Side-Chain Edits in a Nanobody Against a Fungal Cx9C Protein

The target was mitochondrial Cx9C motif-containing protein 4 from Hypocreomycetidae, possibly a single domain of the full protein. Its binding site was a stretch of helical surface and the adjoining loops, mixing hydrophobic and charged side chains with exposed backbone. All structures and binding outcomes described here were computed, and none was measured.

Target sequence: MDWRKGQKEDLKVNPPCHPRAFELTDCLTKNGYKEEKCQSVILSLYECCEAFYRSNGESAVSASCPKPDLLRLKLMRLREESCEPASTN

Starting nanobody sequence: QVQLQESGGGSVQAGGSLRLSCVASGSTFSINSIDWYRQAPGKQRELVAGIDSGGGAYYGDFVKGRFTISRDNAKNTVYLQMDSLKPEDTAVYYCAAKDFGGPSPLNLYWGHGTQVTVSS

Backbone model:
Amino acid sequence: MDWRKGQKEDLKVNPPCHPRAFELTDCLTKNGYKEEKCQSVILSLYECCEAFYRSNGESAVSASCPKPDLLRLKLMRLREESCEPASTN
Amino acid sequence: QVQLQESGGGSVQAGGSLRLSCVASGSTFSINSIDWYRQAPGKQRELVAGIDSGGGAYYGDFVKGRFTISRDNAKNTVYLQMDSLKPEDTAVYYCAAKDFGGPSPLNLYWGHGTQVTVSS
């Protein structure tokens, strides 16, 4: 589910979503760049970026976010990894 | 591949100033931001400052206006101006580039580091 705790504040800083990008870098540094240990933090950044584009349109720009088309691809791949056999389809 | 090279470190008395440089080379088109981190002996790396490709700057809480990050796009160089240096600022300073355009969810590229030593 989508918990937006603090997400509104993240969208108002410059650049938007910067606090999520900082948290991701910190996680990767602490965990030896093992992305599997940081998947929730990666997802939090990309969901912030998704909310940014929903609120401001896909022509908007944040330096902490991939462009919208790339963001969609990154989210798809990340969610497929997180959504293994627990997905009931 | 992105390569980063820091320079400008050295020894300085407390209250002094240094300017660090981070030169990026290689395929830099997809780099979203270049950040400065530091690591003191026995401590984890911590964010000092960062700058995005559009020039937006952000800083770690401990900076409190003492450091300024800037970018010269013509030289592919990011600068960290450090003023009012304290002995607590003694560390190895690294630049890092964030790249979302590669095949993994996020690529981080690190420089080799430059030593900053602040004497009382």
């Amino acid at each position: 589910m989508d918990w937006r705790k603090g997400q509104k504040e993240d969208l108002k800083v410059n650049p938007p979503c910067h606090p999520r990008a900082f948290e991701l870098t910190d996680c990767l540094t602490k965990n030896g760049y093992k992305e599997e240990k940081c998947q929730s933090v990666i997802l939090s950044l990309y969901e912030c970026c998704e909310a940014f584009y929903r609120s401001n349109g896909e022509s908007a720009v944040s330096a902490s976010c991939p462009k919208p088309d790339l963001l969609r691809l990154k989210l798809m791949r990340l969610r497929e990894e997180s959504c293994e056999p627990a997905s009931t389809n | 591949q992105v390569q980063l090279q820091e320079s400008g470190g050295g020894s300085v008395q407390a209250g002094g100033s240094l300017r660090l440089s981070c030169v990026a080379s290689g395929s830099t088109f997809s780099i979203n931001s270049i950040d400065w981190y530091r690591q003191a002996p026995g401590k984890q790396r911590e964010l000092v400052a960062g700058i995005d490709s559009g020039g937006g700057a952000y800083y770690g809480d401990f900076v409190k206006g003492r450091f300024t990050i800037s970018r010269d796009n013509a030289k592919n160089t990011v600068y960290l101006q450090m003023d009012s240096l304290k002995p607590e600022d003694t560390a190895v300073y690294y630049c890092a580039a964030k790249d979302f355009g590669g095949p993994s969810p996020l690529n981080l590229y690190w420089g080799h580091g430059t030593q900053v030593t602040v004497s009382s």

Residues were numbered sequentially along each chain, without an antibody numbering scheme. In the starting model, the binder's CDR3 made most of the contacts, lying against target residues including L24, Y33, I42, P66 and K74, while CDR1 and CDR2 reached the loops around target A63 and P15. Each mutant was made from the best design so far, the incumbent, and compared with it. Edits always refer to the binder.

D35K+K98R, in CDR1 and CDR3, was predicted to impair binding. Neither original residue had a steady contact with the target, yet the mutant could not be placed with confidence. The charge reversal may have disturbed the nanobody itself, but the contacts offered no explanation.

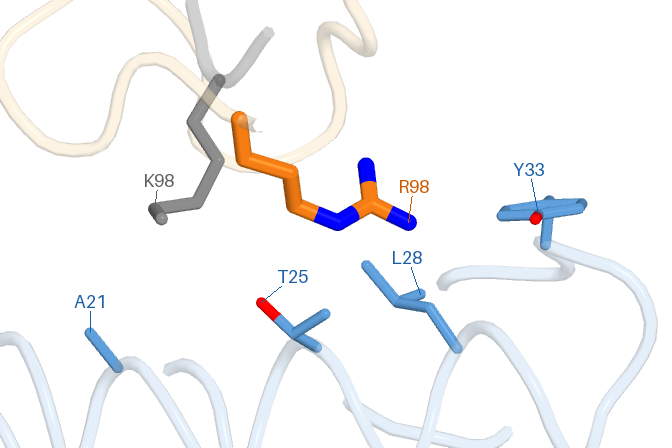
K98R near target A21, T25, L28 and Y33, with the old side chain gray, the new one orange and target residues blue. Dashes in these pictures mark polar contacts in a single prediction; a bond that most other predictions lack is treated as absent in the text.

With F100T in CDR3, computed binding went down. The phenylalanine had rested against target S64 and P66 while its backbone hydrogen-bonded to K74, and the threonine mutant gave no reliable pose. A small polar side chain probably could not replace the ring's broad surface.

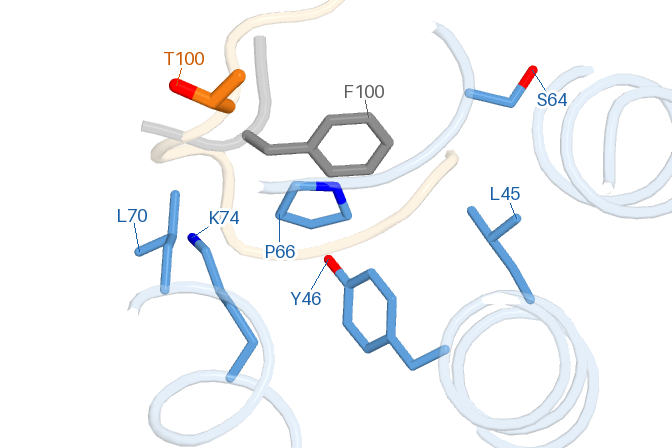
F100T, laid onto the earlier design's pose, near target S64, P66 and K74.

P103D, also in CDR3, was predicted to be harmless. Proline had only grazed target R77, whereas aspartate formed a salt bridge with it, and binder Y58 gained contact with target N14. The charge pair brought no net benefit, perhaps because it barely repaid the cost of displacing water. The starting design remained the incumbent.

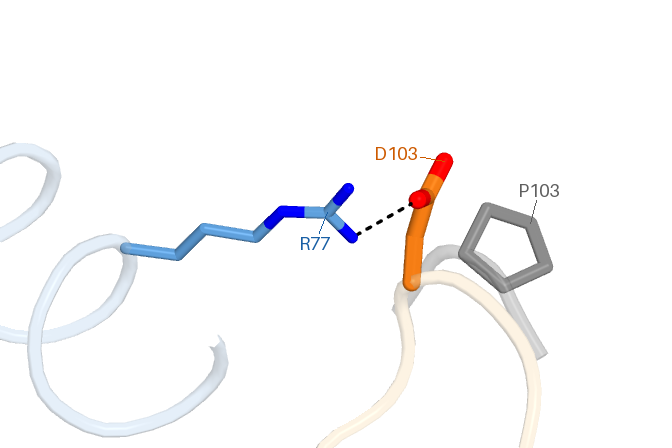
P103D beside target R77.

F100L+P103D was predicted to be harmful, and no dependable pose emerged. Since P103D alone had been tolerated, suspicion fell on the leucine, which is hydrophobic but lacks the flat ring that had met target S64 and P66.

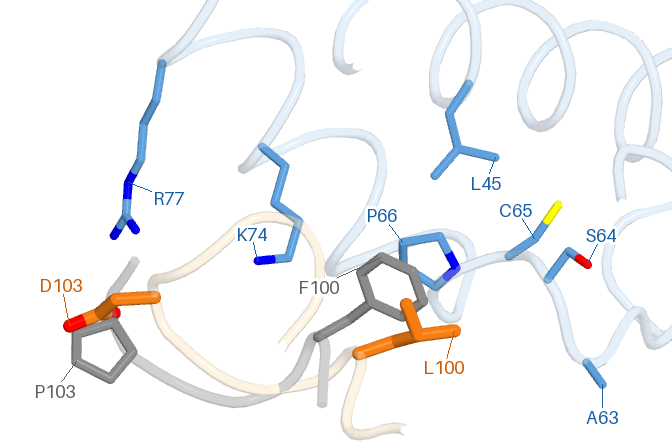
F100L+P103D near target S64, P66, K74 and R77.

Computed binding fell with Y58H+P103S, which left the nanobody's placement uncertain. The CDR2 tyrosine had packed against target P15, and a smaller, more polar histidine might do so less well, but its effect could not be separated from that of the serine.

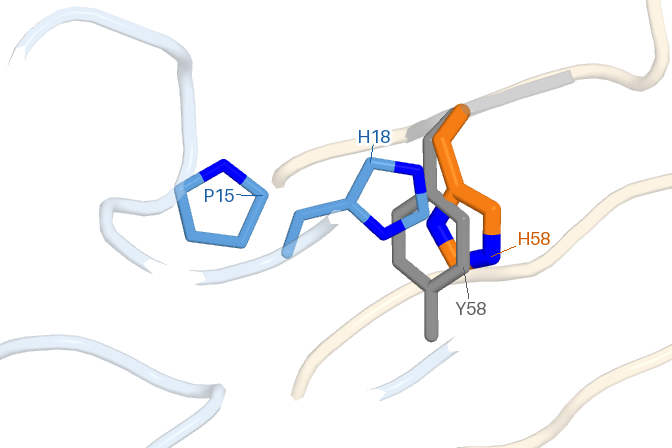
Y58H, laid onto the earlier design's pose, beside target P15 and H18.

G56S+N107Q left computed binding about the same. Neither the CDR2 position nor the CDR3 position held a steady target contact, before or after.

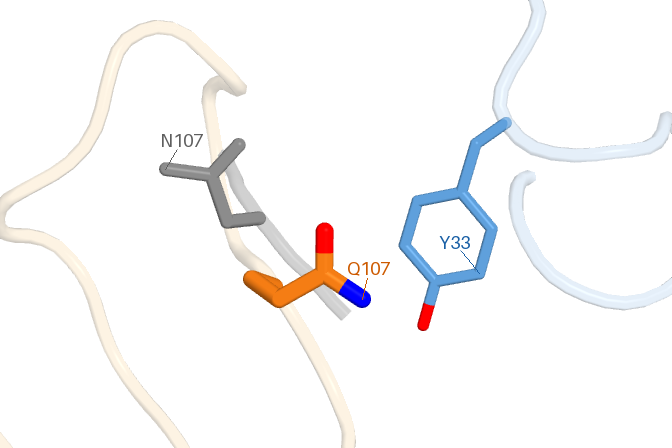
N107Q near target Y33.

F100W+G102D was predicted to impair binding. Both original residues had hydrogen-bonded to target K74 through their backbones, and the mutant had no trustworthy pose. Tryptophan may have been too bulky, or the loop may have needed glycine's flexibility.

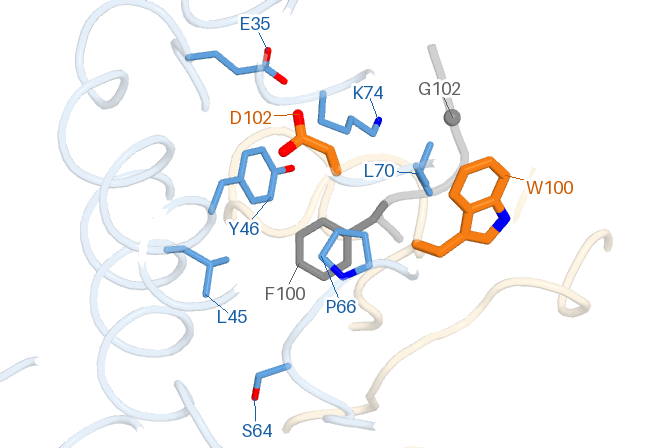
F100W+G102D, laid onto the earlier design's pose, near target S64, P66 and K74.

S104Q in CDR3 was predicted to be neutral. Glutamine kept serine's hydrogen bond to target K74, understandably, since that bond came from the binder's backbone.

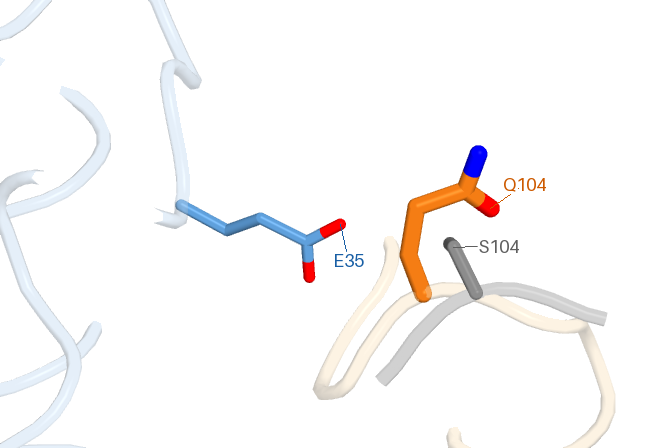
S104Q near target E35.

Computed binding hardly moved with N32I in CDR1. Asparagine's hydrogen bonds to the backbone of target A63 and C65 gave way to light contact with S62 and A63, while binder Y58 picked up target N14. Those bonds therefore seemed dispensable.

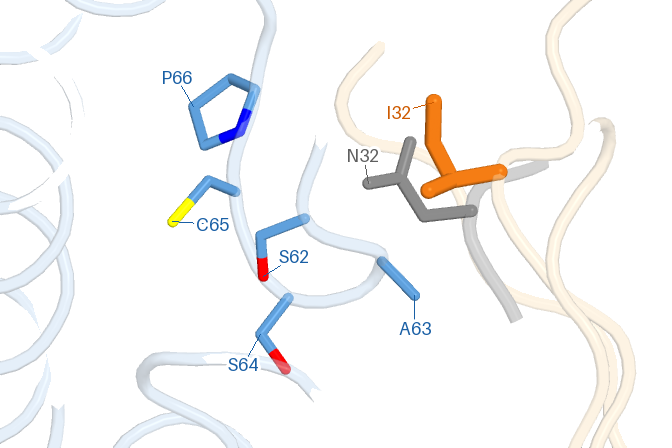
N32I beside the target loop from S62 to P66.

N32D+P103Q was predicted to be harmless. Aspartate held no steady contact, glutamine merely brushed target E35 and R77, and binder Y58 again reached target N14. Losing the asparagine's bonds once more carried no evident cost.

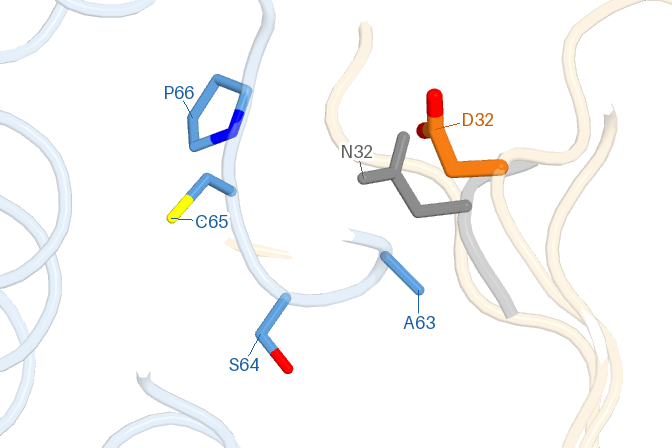
N32D near target A63, S64, C65 and P66.

For G101L+L106F in CDR3, computed binding stayed level. Position 101 traded a faint contact with target L70 for one with K74. Phenylalanine at 106 kept target L24 and added L28, and binder Y58 met target N14, but the extra hydrophobic contact yielded no overall gain.

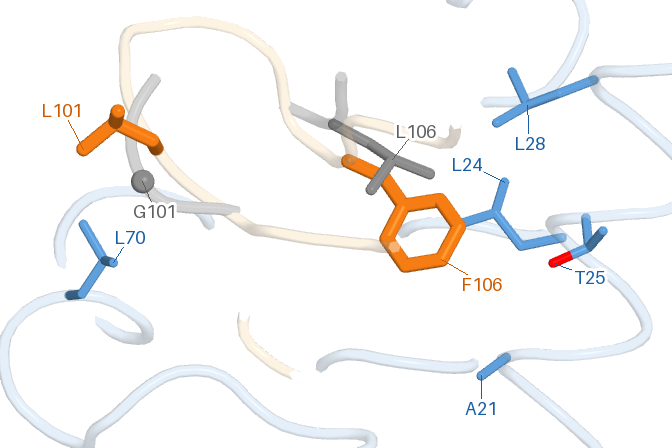
G101L+L106F near target L24, L28 and L70.

K98Q was predicted to be neutral. Lysine had made no steady contact, and glutamine only skimmed target A21 and A63, so a positive charge appeared unnecessary here. The incumbent was still the starting design.

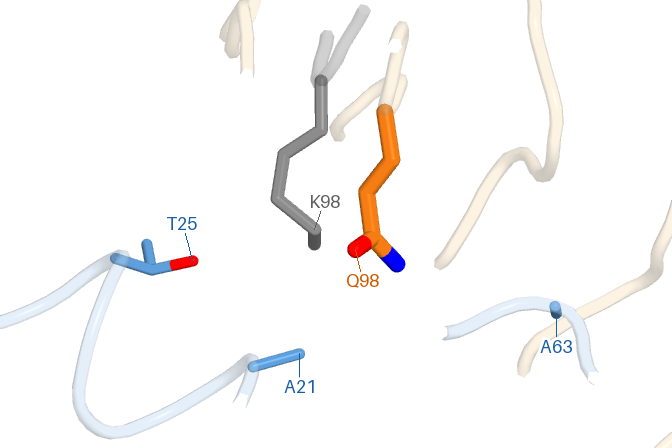
K98Q near target A21, T25 and A63.

P105Y in CDR3 was predicted to improve binding. Proline had packed against target E35 and I42, with a backbone hydrogen bond to Y46. Tyrosine kept these contacts and extended its packing to target Y46, K74, R77 and L78. It also hydrogen-bonded to R77, E81 and the backbone of L78, and its own backbone bonded to E35. Nearby, the backbones of binder P103 and L106 gained bonds to target R77 and E35, respectively.

Tyrosine plausibly suited this spot because its ring could cover nonpolar surface, including the stems of lysine and arginine, while its hydroxyl reached polar partners. Replacing proline also freed a backbone NH for hydrogen bonding. This mutant became the incumbent.

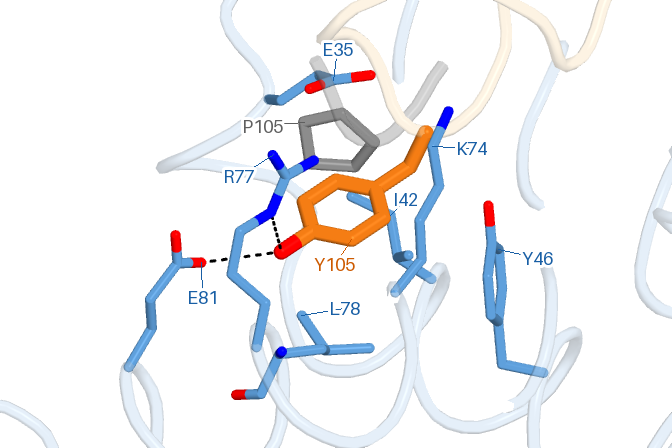
P105Y among target E35, I42, Y46, K74, R77, L78 and E81.

Computed binding went up with S104K+L106M. Lysine preserved the backbone bond to target K74 and added packing against E35, whose negative charge may have favored it, although no salt bridge was seen. Methionine kept target L24 and the backbone bond to E35, but exchanged L28 for T25. Neither edit was tested alone, and both passed into the new incumbent.

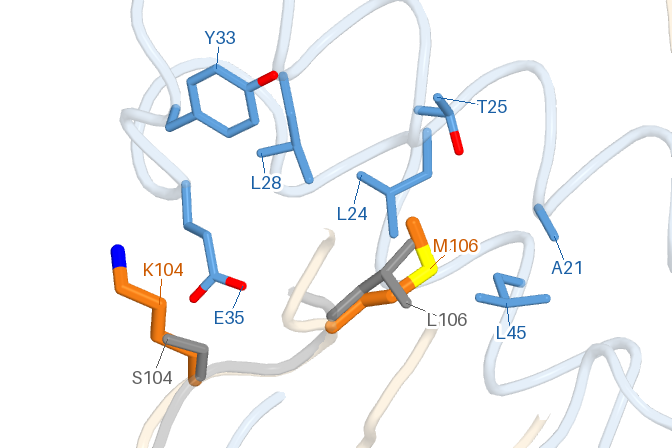
S104K+L106M near target L24, T25, L28 and E35.

G101S+L108V, both in CDR3, was predicted to be helpful. Serine, like glycine, only grazed target L70 and K74. Leucine at 108 had by then packed against target T25 and Y33, and the shorter valine retained just T25. Binder framework residue Y37 gained contact with target H18, while binder M106 lost its backbone bond to target E35. The nanobody may have settled a little differently, but these contacts did not clearly explain the gain. Both edits were carried forward.

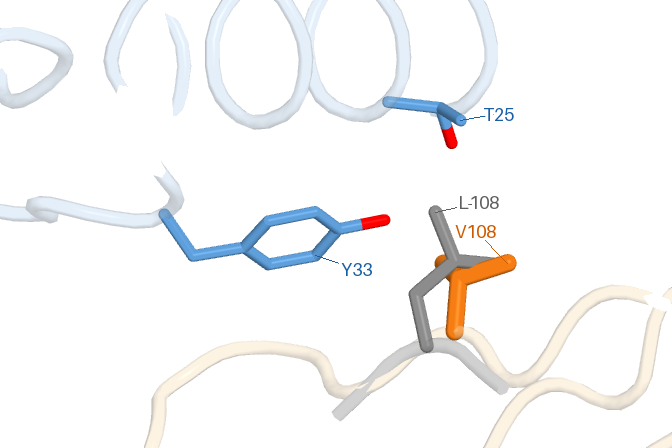
L108V beside target T25 and Y33.

N107S was predicted to impair binding. Neither asparagine nor serine had a steady target contact, so the interface did not account for the loss. An effect on the shape of CDR3 was possible, with glutamine, tolerated earlier in a paired mutant, being the closer substitute.

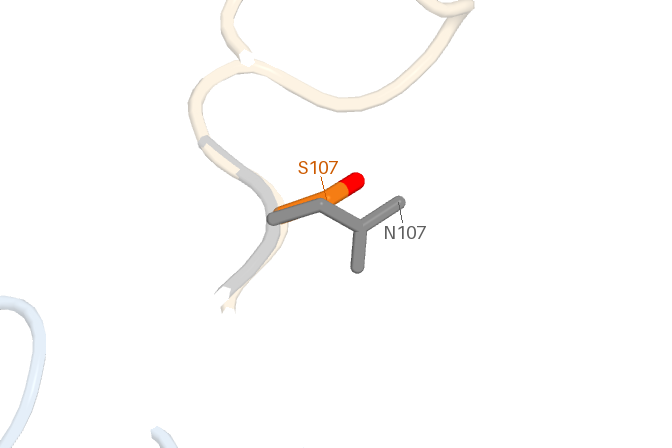
N107S, with no target residue close enough to be drawn.

With F100T+P103D, computed binding went down sharply. Threonine kept target P66 and the backbone bond to K74 but lost S64 and C65. Aspartate retained the backbone bond to target R77 without forming its earlier salt bridge. Binder S33, Y105 and M106 also lost packing against target A63, R77 and T25, respectively. The earlier single edits pointed to F100T as the likelier cause, though P103D could have contributed in this altered loop.

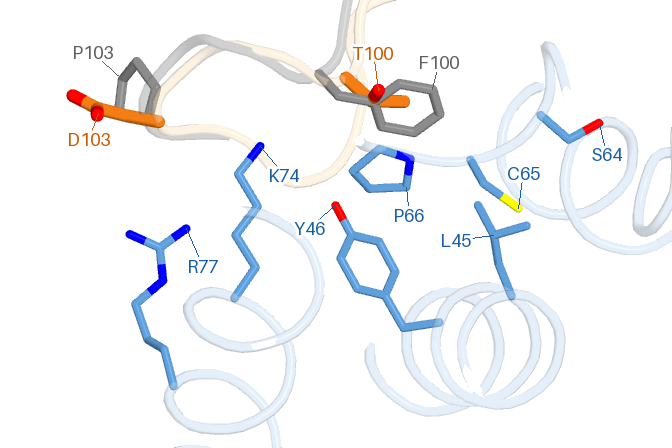
F100T+P103D near target S64, C65, P66, K74 and R77.

G56T+F100T was predicted to be harmful. Threonine at 56 made a slight new contact with target N14, while threonine at 100 again gave up S64 and C65. Binder L47 gained target F22, but binder S33 and Y58 lost target A63, and binder Y37 lost target H18. The pattern suggested that the F100 ring helped to seat the surrounding interface.

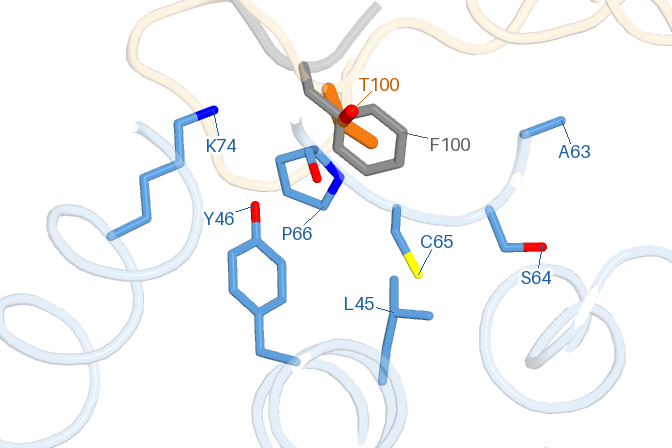
F100T near target A63, S64, C65, P66 and K74.

The best design overall carried G101S+S104K+P105Y+L106M+L108V. It was predicted to bind far better than the start, although its modelled interface was only moderately confident.

Final nanobody sequence: QVQLQESGGGSVQAGGSLRLSCVASGSTFSINSIDWYRQAPGKQRELVAGIDSGGGAYYGDFVKGRFTISRDNAKNTVYLQMDSLKPEDTAVYYCAAKDFSGPKYMNVYWGHGTQVTVSS

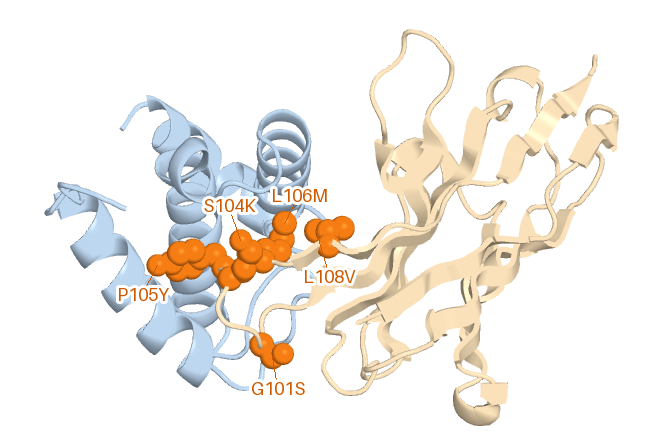
The final complex, with the target pale blue, the binder pale orange and side chains that differ from the start as orange spheres.

The predictions favored a CDR3 anchored by aromatic residues: phenylalanine at 100 against target S64, C65 and P66, and tyrosine at 105, packing between target I42, Y46 and L78 and hydrogen-bonding to R77 and E81. Around them, the binder's backbone at 100, 102 and 104 held target K74, and at 103 held R77. Lysine at 104 beside target E35, methionine at 106 on L24 and T25, serine at 101 and valine at 108 were favored as parts of paired edits. Binder Y58 covered target N14, P15 and A63, while framework Y37, R45 and L47 covered the H18 and F22 patch, and W110 met T25 and Y33.

The predictions argued against replacing F100, since every mutant that did so fared worse, and against serine at 107. They also cautioned against D35K, K98R, Y58H, P103S, G56T and G102D, though these appeared only in pairs. An added salt bridge or a bulkier hydrophobic contact was not enough in itself; the clearest gain traceable to one edit came from a side chain that both packed and hydrogen-bonded.